User: The target is a DUF192 domain-containing protein from Bacillus, with this sequence: MKLLNTANGIVVAERITNAHSFFSRLKGLMFTRAFPAGSALHIQPCRSIHTFFMNYAIDVVFVDSHFEVVAVLENMQPKRVSKVYSEAASAIELPAGTIERTGINPGMILTRIRRGGNDL
The starting binder is this nanobody: QVQLVESGGGLVQPGGSLRLSCVDSRSIVSTSVLNWYRQAPGKERELVAALEPFGMTDYADSVKGRFTISRDNAKNTVYLQMRDLKPEDTAVYYCNLYDLLKSEPSPWGQGTQVTVSS

The two are predicted to dock like this:
Amino acid sequence: MKLLNTANGIVVAERITNAHSFFSRLKGLMFTRAFPAGSALHIQPCRSIHTFFMNYAIDVVFVDSHFEVVAVLENMQPKRVSKVYSEAASAIELPAGTIERTGINPGMILTRIRRGGNDL
Amino acid sequence: QVQLVESGGGLVQPGGSLRLSCVDSRSIVSTSVLNWYRQAPGKERELVAALEPFGMTDYADSVKGRFTISRDNAKNTVYLQMRDLKPEDTAVYYCNLYDLLKSEPSPWGQGTQVTVSS
């Protein structure tokens, strides 16, 4: 699955993966060197993000149940926990700098598209 | 509603030891990332120690080797064992539980004051 910003047509991530289980949410945070380029991690349910056990910054996009952007956190530093975003249904973790590069702002709608559907 | 109660603070001389406790009424210690934070006057709250459900720990560089985070799941309690205390450790200490099943932190408690002075 790719992640797309529908407001401007920019690909946000070439690969978005889900972390729905307790174990997958925890294991994702234990990789220490870097967030893989072109990747995103979708965490559901989620209204707050933590960066415990991390040694690099990330970008975070909070979305509602319609994948409308509720809030963004740019360059969230390691060893932090965000406030609770009551309007959020889930969160998307991204490499630091992705929000600025792809123009993501609150109110925009993101969408997931199949990777095999490149004919767009 | 999550209620966290920190205790075990006090006045101690440099080089002394304290053990902080944090009791959680919701029984989520075993499925949470357990944290101790501290806040000195005029400073931001900073992470001191973290412990995840499978036993991995992380510490602030300033306390590494002196502080130990631990838990007792049966008692719903988180501990911070502090040794070789220094004046710069003076702060209000807070515990926090980040619930991995809900992906959100607990509300902050009142904290417990630690004062290290000669």
Where does it sit?

Advisor: On a site made mostly of loops, including target Pro45 to Phe53, Lys79, Val81 and Val84, with Phe22 and Phe23 on a helix. Numbering runs sequentially along each chain, with no antibody scheme. Every structure and binding effect here is computed rather than measured.

User: Taking that nanobody as the reference, how does binding shift with valine 33 to isoleucine?

Advisor: Predicted binding shifts upward, and this mutant becomes the reference. The CDR1 side chain keeps target Phe52 and trades Phe53 for Leu26 and His50. Its extra carbon may fill this largely hydrophobic patch better, though binder Glu52 and Met56 lose some contacts.

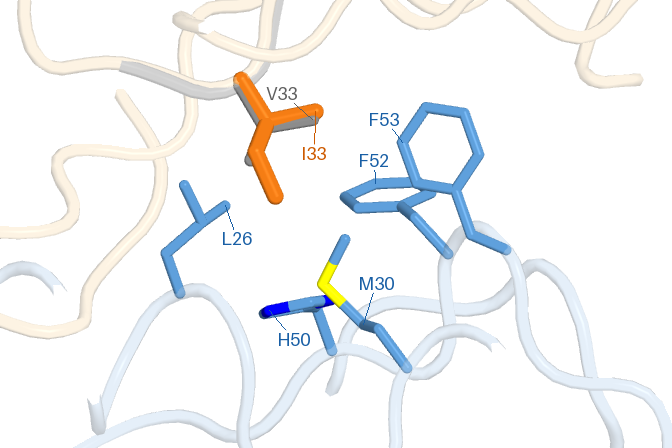
Valine 33 (gray) to isoleucine (orange), with target Leu26, His50, Phe52 and Phe53 in blue. Each close-up shows one of several predicted models, with close polar atoms joined by dashes; the text counts only contacts that most of the models share.

User: How does methionine 56 to tryptophan fare against the reference?

Advisor: It fares worse in the prediction. The CDR2 methionine rests against target Phe31, whereas tryptophan only grazes Phe53, perhaps because a rigid ring adapts less readily.

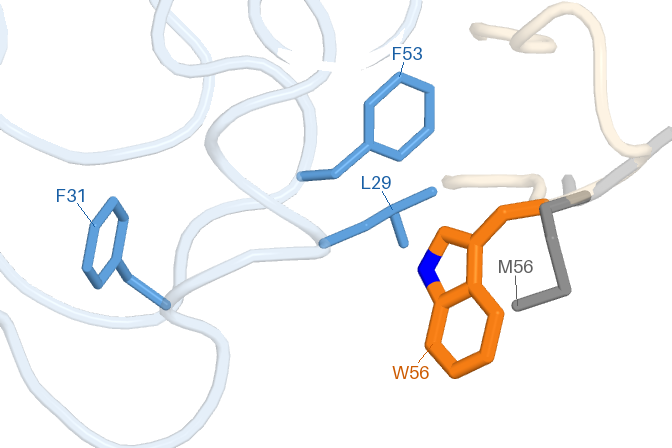
Methionine 56 to tryptophan, with target Phe31 and Phe53.

User: Would proline 105 to leucine hurt binding?

Advisor: No real effect is predicted, so proline stays. In CDR3, leucine keeps target Val81 but gives up Val84. Binder Glu104 picks up that contact and binder Ser103 adds a backbone hydrogen bond to target Arg47, possibly compensating.

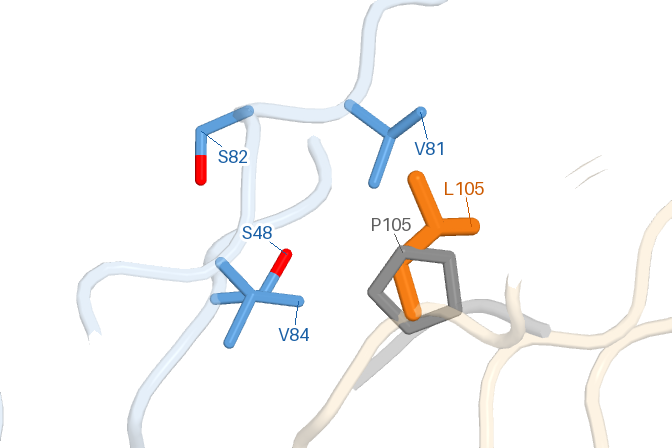
Proline 105 to leucine, with target Val81 and Val84.

User: Is binding worse or better with methionine 56 to tryptophan plus aspartate 58 to threonine?

Advisor: Far worse, as modelled. The original CDR2 pair touches target Phe31 and Phe53 and forms a salt bridge with Lys79. The mutant cannot be placed reliably, so its contacts are unknown.

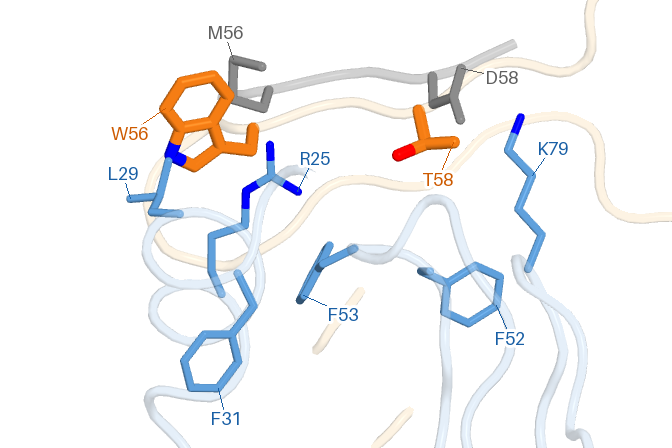
Methionine 56 to tryptophan and aspartate 58 to threonine, with target Phe31, Phe53 and Lys79.

User: Would aspartate 58 to threonine alone mature affinity?

Advisor: No, it erodes predicted affinity. Threonine still touches target Lys79 but leaves Phe53 and, being uncharged, cannot form the salt bridge. That is the likely cost, although other contacts also rearrange.

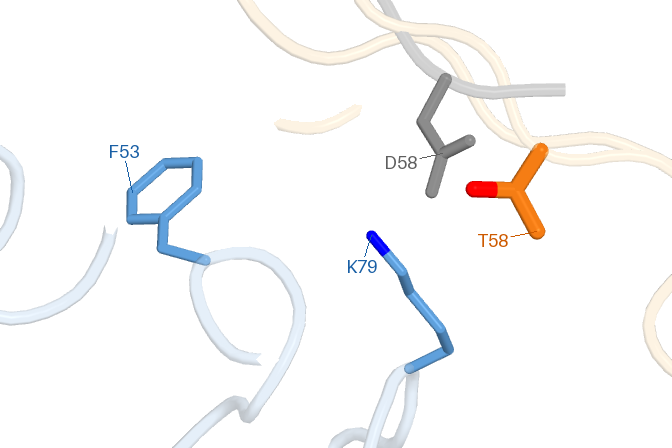
Aspartate 58 to threonine, with target Phe53 and Lys79.

User: Does binding get worse or better with aspartate 58 to threonine plus leucine 100 to threonine?

Advisor: Worse, by the prediction. The bridge to target Lys79 disappears again. In CDR3, leucine lies against target Phe22 and Leu26 and makes a backbone hydrogen bond to Arg25, while threonine merely brushes Ser21 and Phe22. This pairing doesn't isolate the leucine's share.

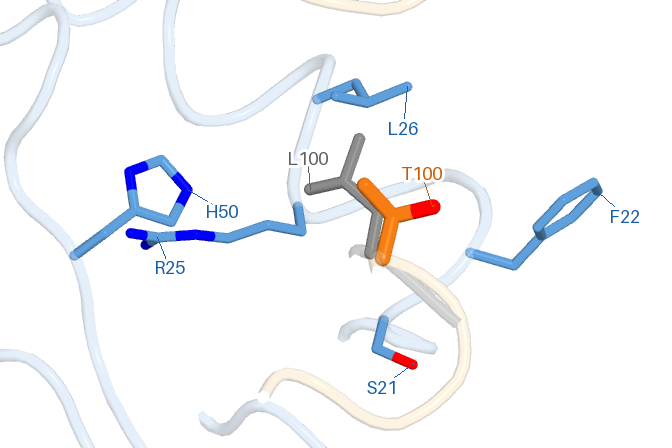
Leucine 100 to threonine, with target Ser21, Phe22, Arg25 and Leu26.

User: How does binding shift, if at all, with serine 103 to threonine?

Advisor: Computed binding shifts downward. Either CDR3 residue touches target Cys46 and hydrogen-bonds to the backbone of Pro45 and Ser48, so the contacts don't explain the drop.

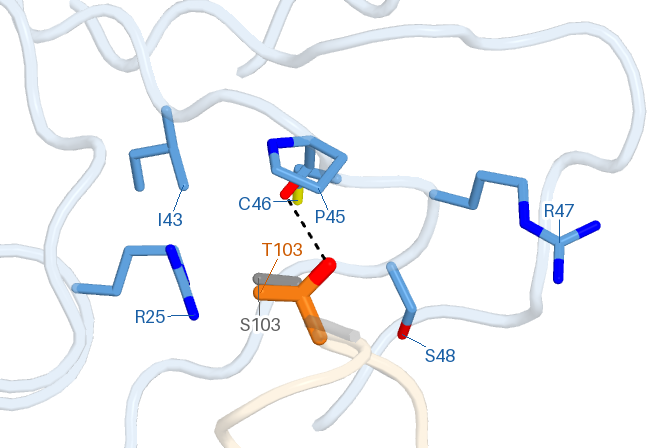
Serine 103 to threonine, with target Pro45, Cys46 and Ser48.

User: How does asparagine 35 to threonine plus serine 103 to asparagine fare?

Advisor: It is predicted to fare far better, and both replacements enter the reference. Position 35 in CDR1 still meets target Phe52, and position 103 keeps target Pro45, Cys46 and Ser48. Binder Met56 gains target Phe53, while some contacts with target Arg25 and Leu26 vanish. None of this clearly explains the gain, and neither replacement can be credited alone.

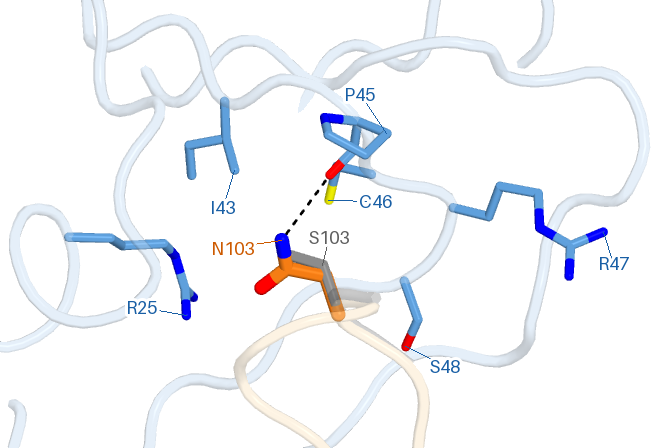
Serine 103 to asparagine, with target Pro45, Cys46 and Ser48.

User: Would tyrosine 98 to leucine hurt how the binder sticks?

Advisor: Yes, it's predicted to hurt badly. This CDR3 tyrosine hydrogen-bonds to the target's Ser48 backbone and lies against Ser48, His50 and Val81. Leucine, with neither ring nor hydroxyl, reaches only target His50 and Phe52. Binder Asn103 also loses its bond to target Ser48, suggesting that tyrosine helps seat the loop.

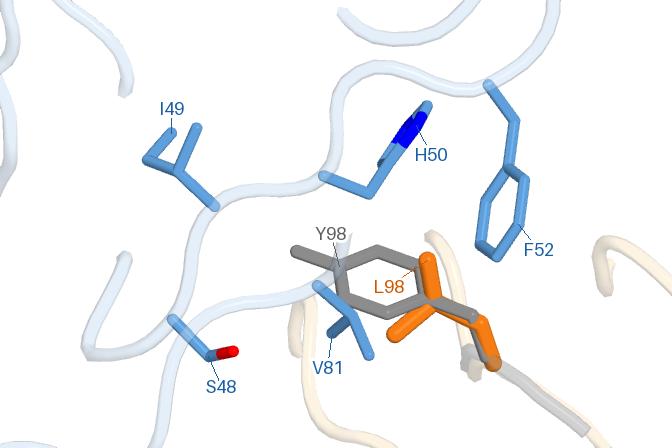
Tyrosine 98 to leucine, with target Ser48, His50, Phe52 and Val81.

User: Is binding worse or better with serine 30 to arginine plus proline 105 to tryptophan?

Advisor: Far worse, as computed. The CDR1 serine has no lasting target contact, while the proline sits against target Val81 and Val84. No trustworthy pose emerges for the mutant, so either bulky newcomer, or both, could be responsible.

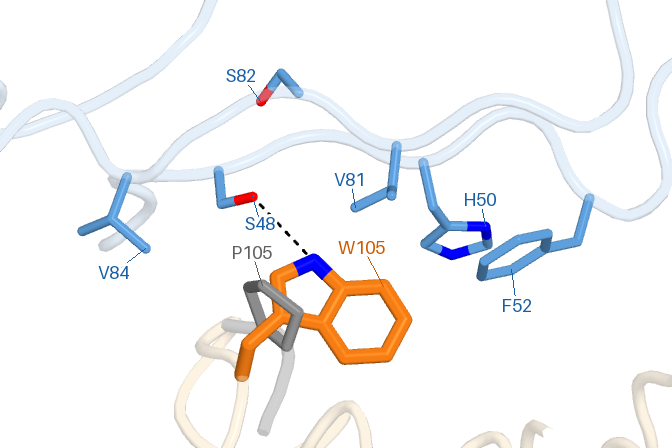
Proline 105 to tryptophan, with target Val81 and Val84.

User: Would proline 105 to leucine mature affinity in the current reference?

Advisor: Yes, predicted affinity rises, and leucine is carried forward. As before, it keeps target Val81, binder Glu104 takes up target Val84, and position 103 gains a backbone bond to target Arg47. Now binder Asn103 also reaches target Ile43, while binder Leu47 leaves target Lys79. The same replacement is neutral without binder Thr35 and Asn103, so its benefit seems to depend on one or both.

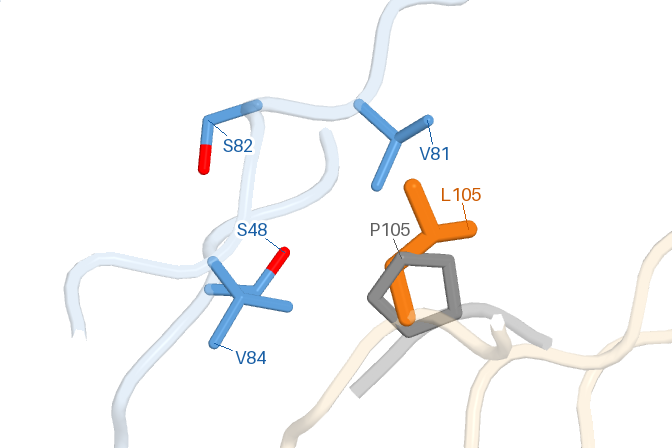
Proline 105 to leucine, with target Ser48, Val81 and Val84.

User: Does binding now get worse or better with methionine 56 to tryptophan?

Advisor: Worse again, the prediction says. Methionine here touches target Phe53, and tryptophan meets Phe31 instead. The slimmer, flexible chain seems to suit both backgrounds.

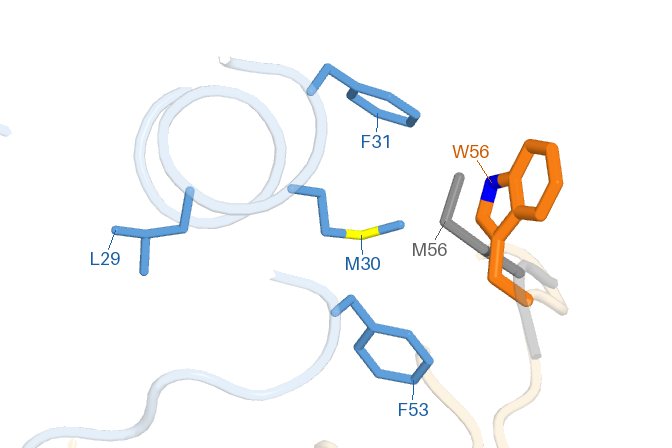
Methionine 56 to tryptophan, with target Phe31 and Phe53.

User: How does binding shift on this reference with aspartate 58 to threonine plus leucine 100 to threonine?

Advisor: Modelled binding shifts sharply downward. The threonines keep target Phe53 and Phe22 respectively, but the Lys79 salt bridge goes, and binder Phe54 loses target Leu26. Extra packing by binder Ile33 apparently cannot compensate.

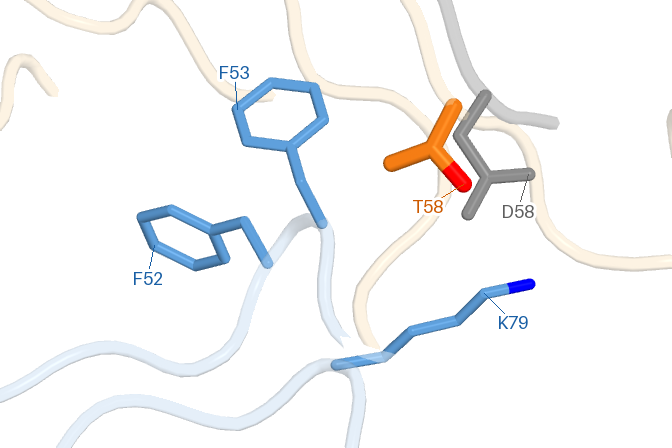
Aspartate 58 to threonine, with target Phe52, Phe53 and Lys79.

User: How does proline 53 to isoleucine fare?

Advisor: It is expected to fare worse. Proline leans on target Phe22, whereas isoleucine finds no stable partner. Proline's constrained ring may shape CDR2 for that contact.

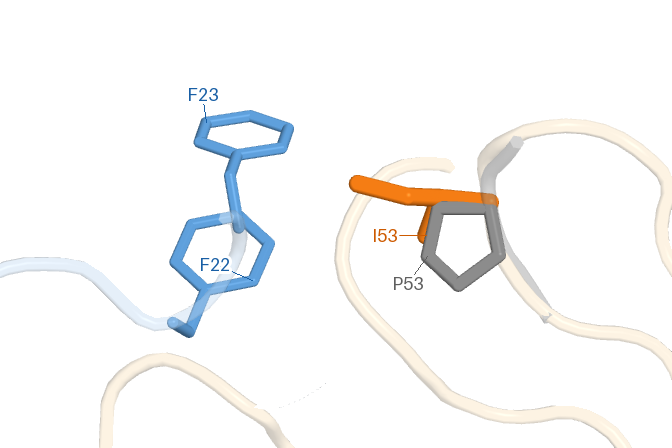
Proline 53 to isoleucine, with target Phe22 and Phe23.

User: Would aspartate 58 to threonine by itself hurt here?

Advisor: Yes, it's predicted to hurt greatly. Threonine touches target Lys79 without pairing charges and loses Phe53. Binder Glu52 takes over the salt bridge, but packing around target Phe52 and Phe53 reshuffles, so the charge's placement probably matters.

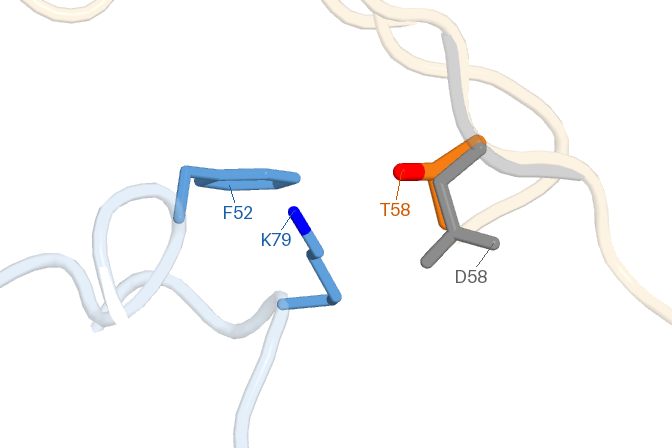
Aspartate 58 to threonine, with the old binder laid onto the new pose beside target Phe52 and Lys79.

User: Is binding worse or better with leucine 101 to lysine?

Advisor: Worse, as predicted. The CDR3 leucine presses against target Phe22, while lysine only skims Phe22 and Pro45. Binder Pro53 loses that ring too. A charged side chain is probably a poorer match for this greasy surface.

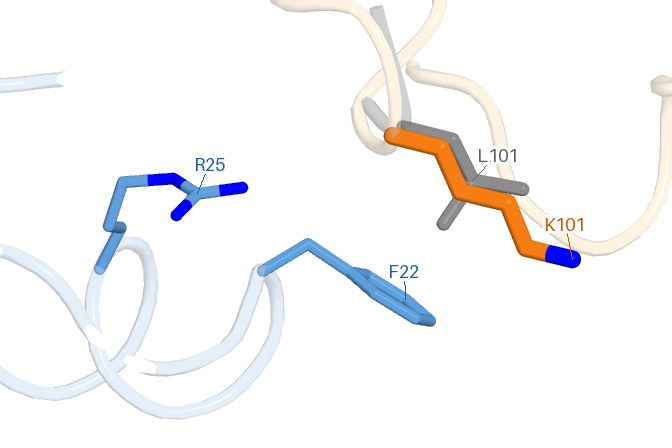
Leucine 101 to lysine, with target Phe22 and Arg25.

User: Would leucine 100 to threonine alone count as affinity-maturing?

Advisor: No, it erodes computed affinity. Packing against target Phe22 fades to a light touch, plausibly because threonine is shorter and more polar.

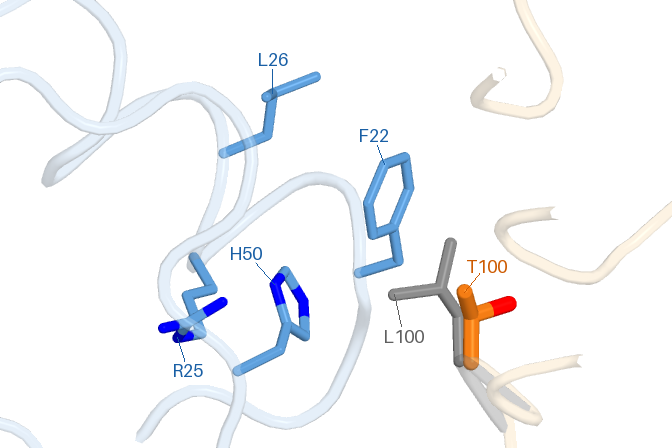
Leucine 100 to threonine, with target Phe22, Arg25 and Leu26.

User: Does binding get worse or better with alanine 50 to phenylalanine?

Advisor: Much worse, in the prediction. The CDR2 alanine touches target Phe53, and phenylalanine adds Phe52. However, binder Pro53 loses target Phe22 and binder Asp58 loses target Phe53, suggesting that the large ring pushes other parts of CDR2 out of place.

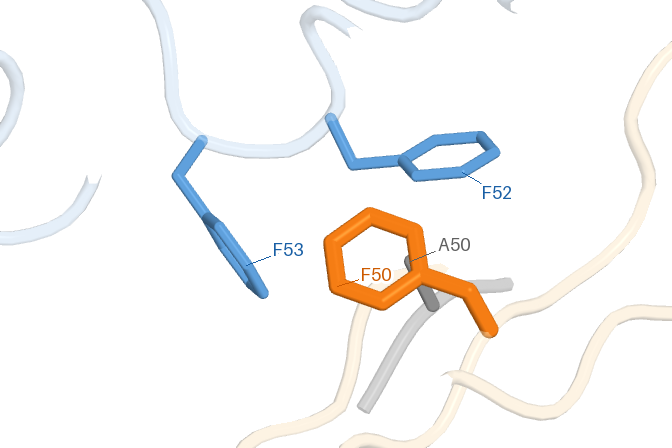
Alanine 50 to phenylalanine, with target Phe52 and Phe53.

User: Which design is best overall?

Advisor: The one combining valine 33 to isoleucine, asparagine 35 to threonine, serine 103 to asparagine and proline 105 to leucine. It is predicted to bind far better than the start, with a confidently modelled interface.

Its sequence is: QVQLVESGGGLVQPGGSLRLSCVDSRSIVSTSILTWYRQAPGKERELVAALEPFGMTDYADSVKGRFTISRDNAKNTVYLQMRDLKPEDTAVYYCNLYDLLKNELSPWGQGTQVTVSS

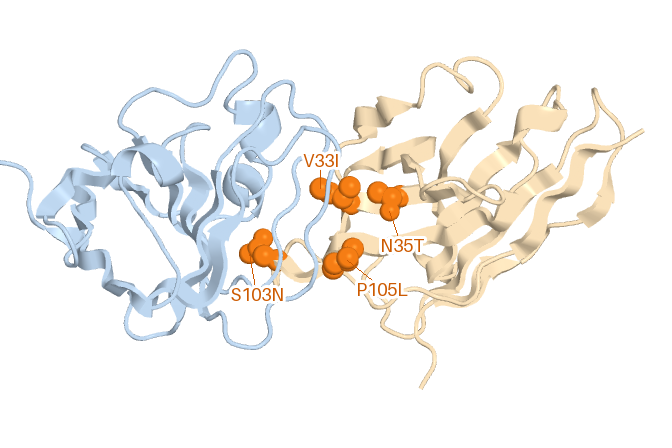
The whole final complex, with the target pale blue, the binder pale orange and side chains that differ from the start as orange spheres.

User: What does this target want from a binder?

Advisor: The predictions favor closely fitted packing around its aromatic residues. Binder Ile33, Thr35 and framework Leu47 meet target Phe52, while the binder's small Ala50 and flexible Met56 meet target Phe53. Target Phe22 takes nonpolar partners: binder Pro53, Phe54, Leu100 and Leu101.

They also favor well-placed polar anchors: aspartate at binder 58 for target Lys79, and tyrosine at 98 for the target's Ser48 backbone. Binder Asn103, favored together with Thr35, bonds along the target backbone at Pro45, Arg47 and Ser48, and with that pair present, leucine is preferred at 105 beside target Val81.

The predictions argue against removing the charge at binder 58 or the tyrosine at 98, putting large rings at 50 or 56, and making 100 or 101 polar. They also disfavor isoleucine at 53, threonine at 103, and arginine at 30 combined with tryptophan at 105.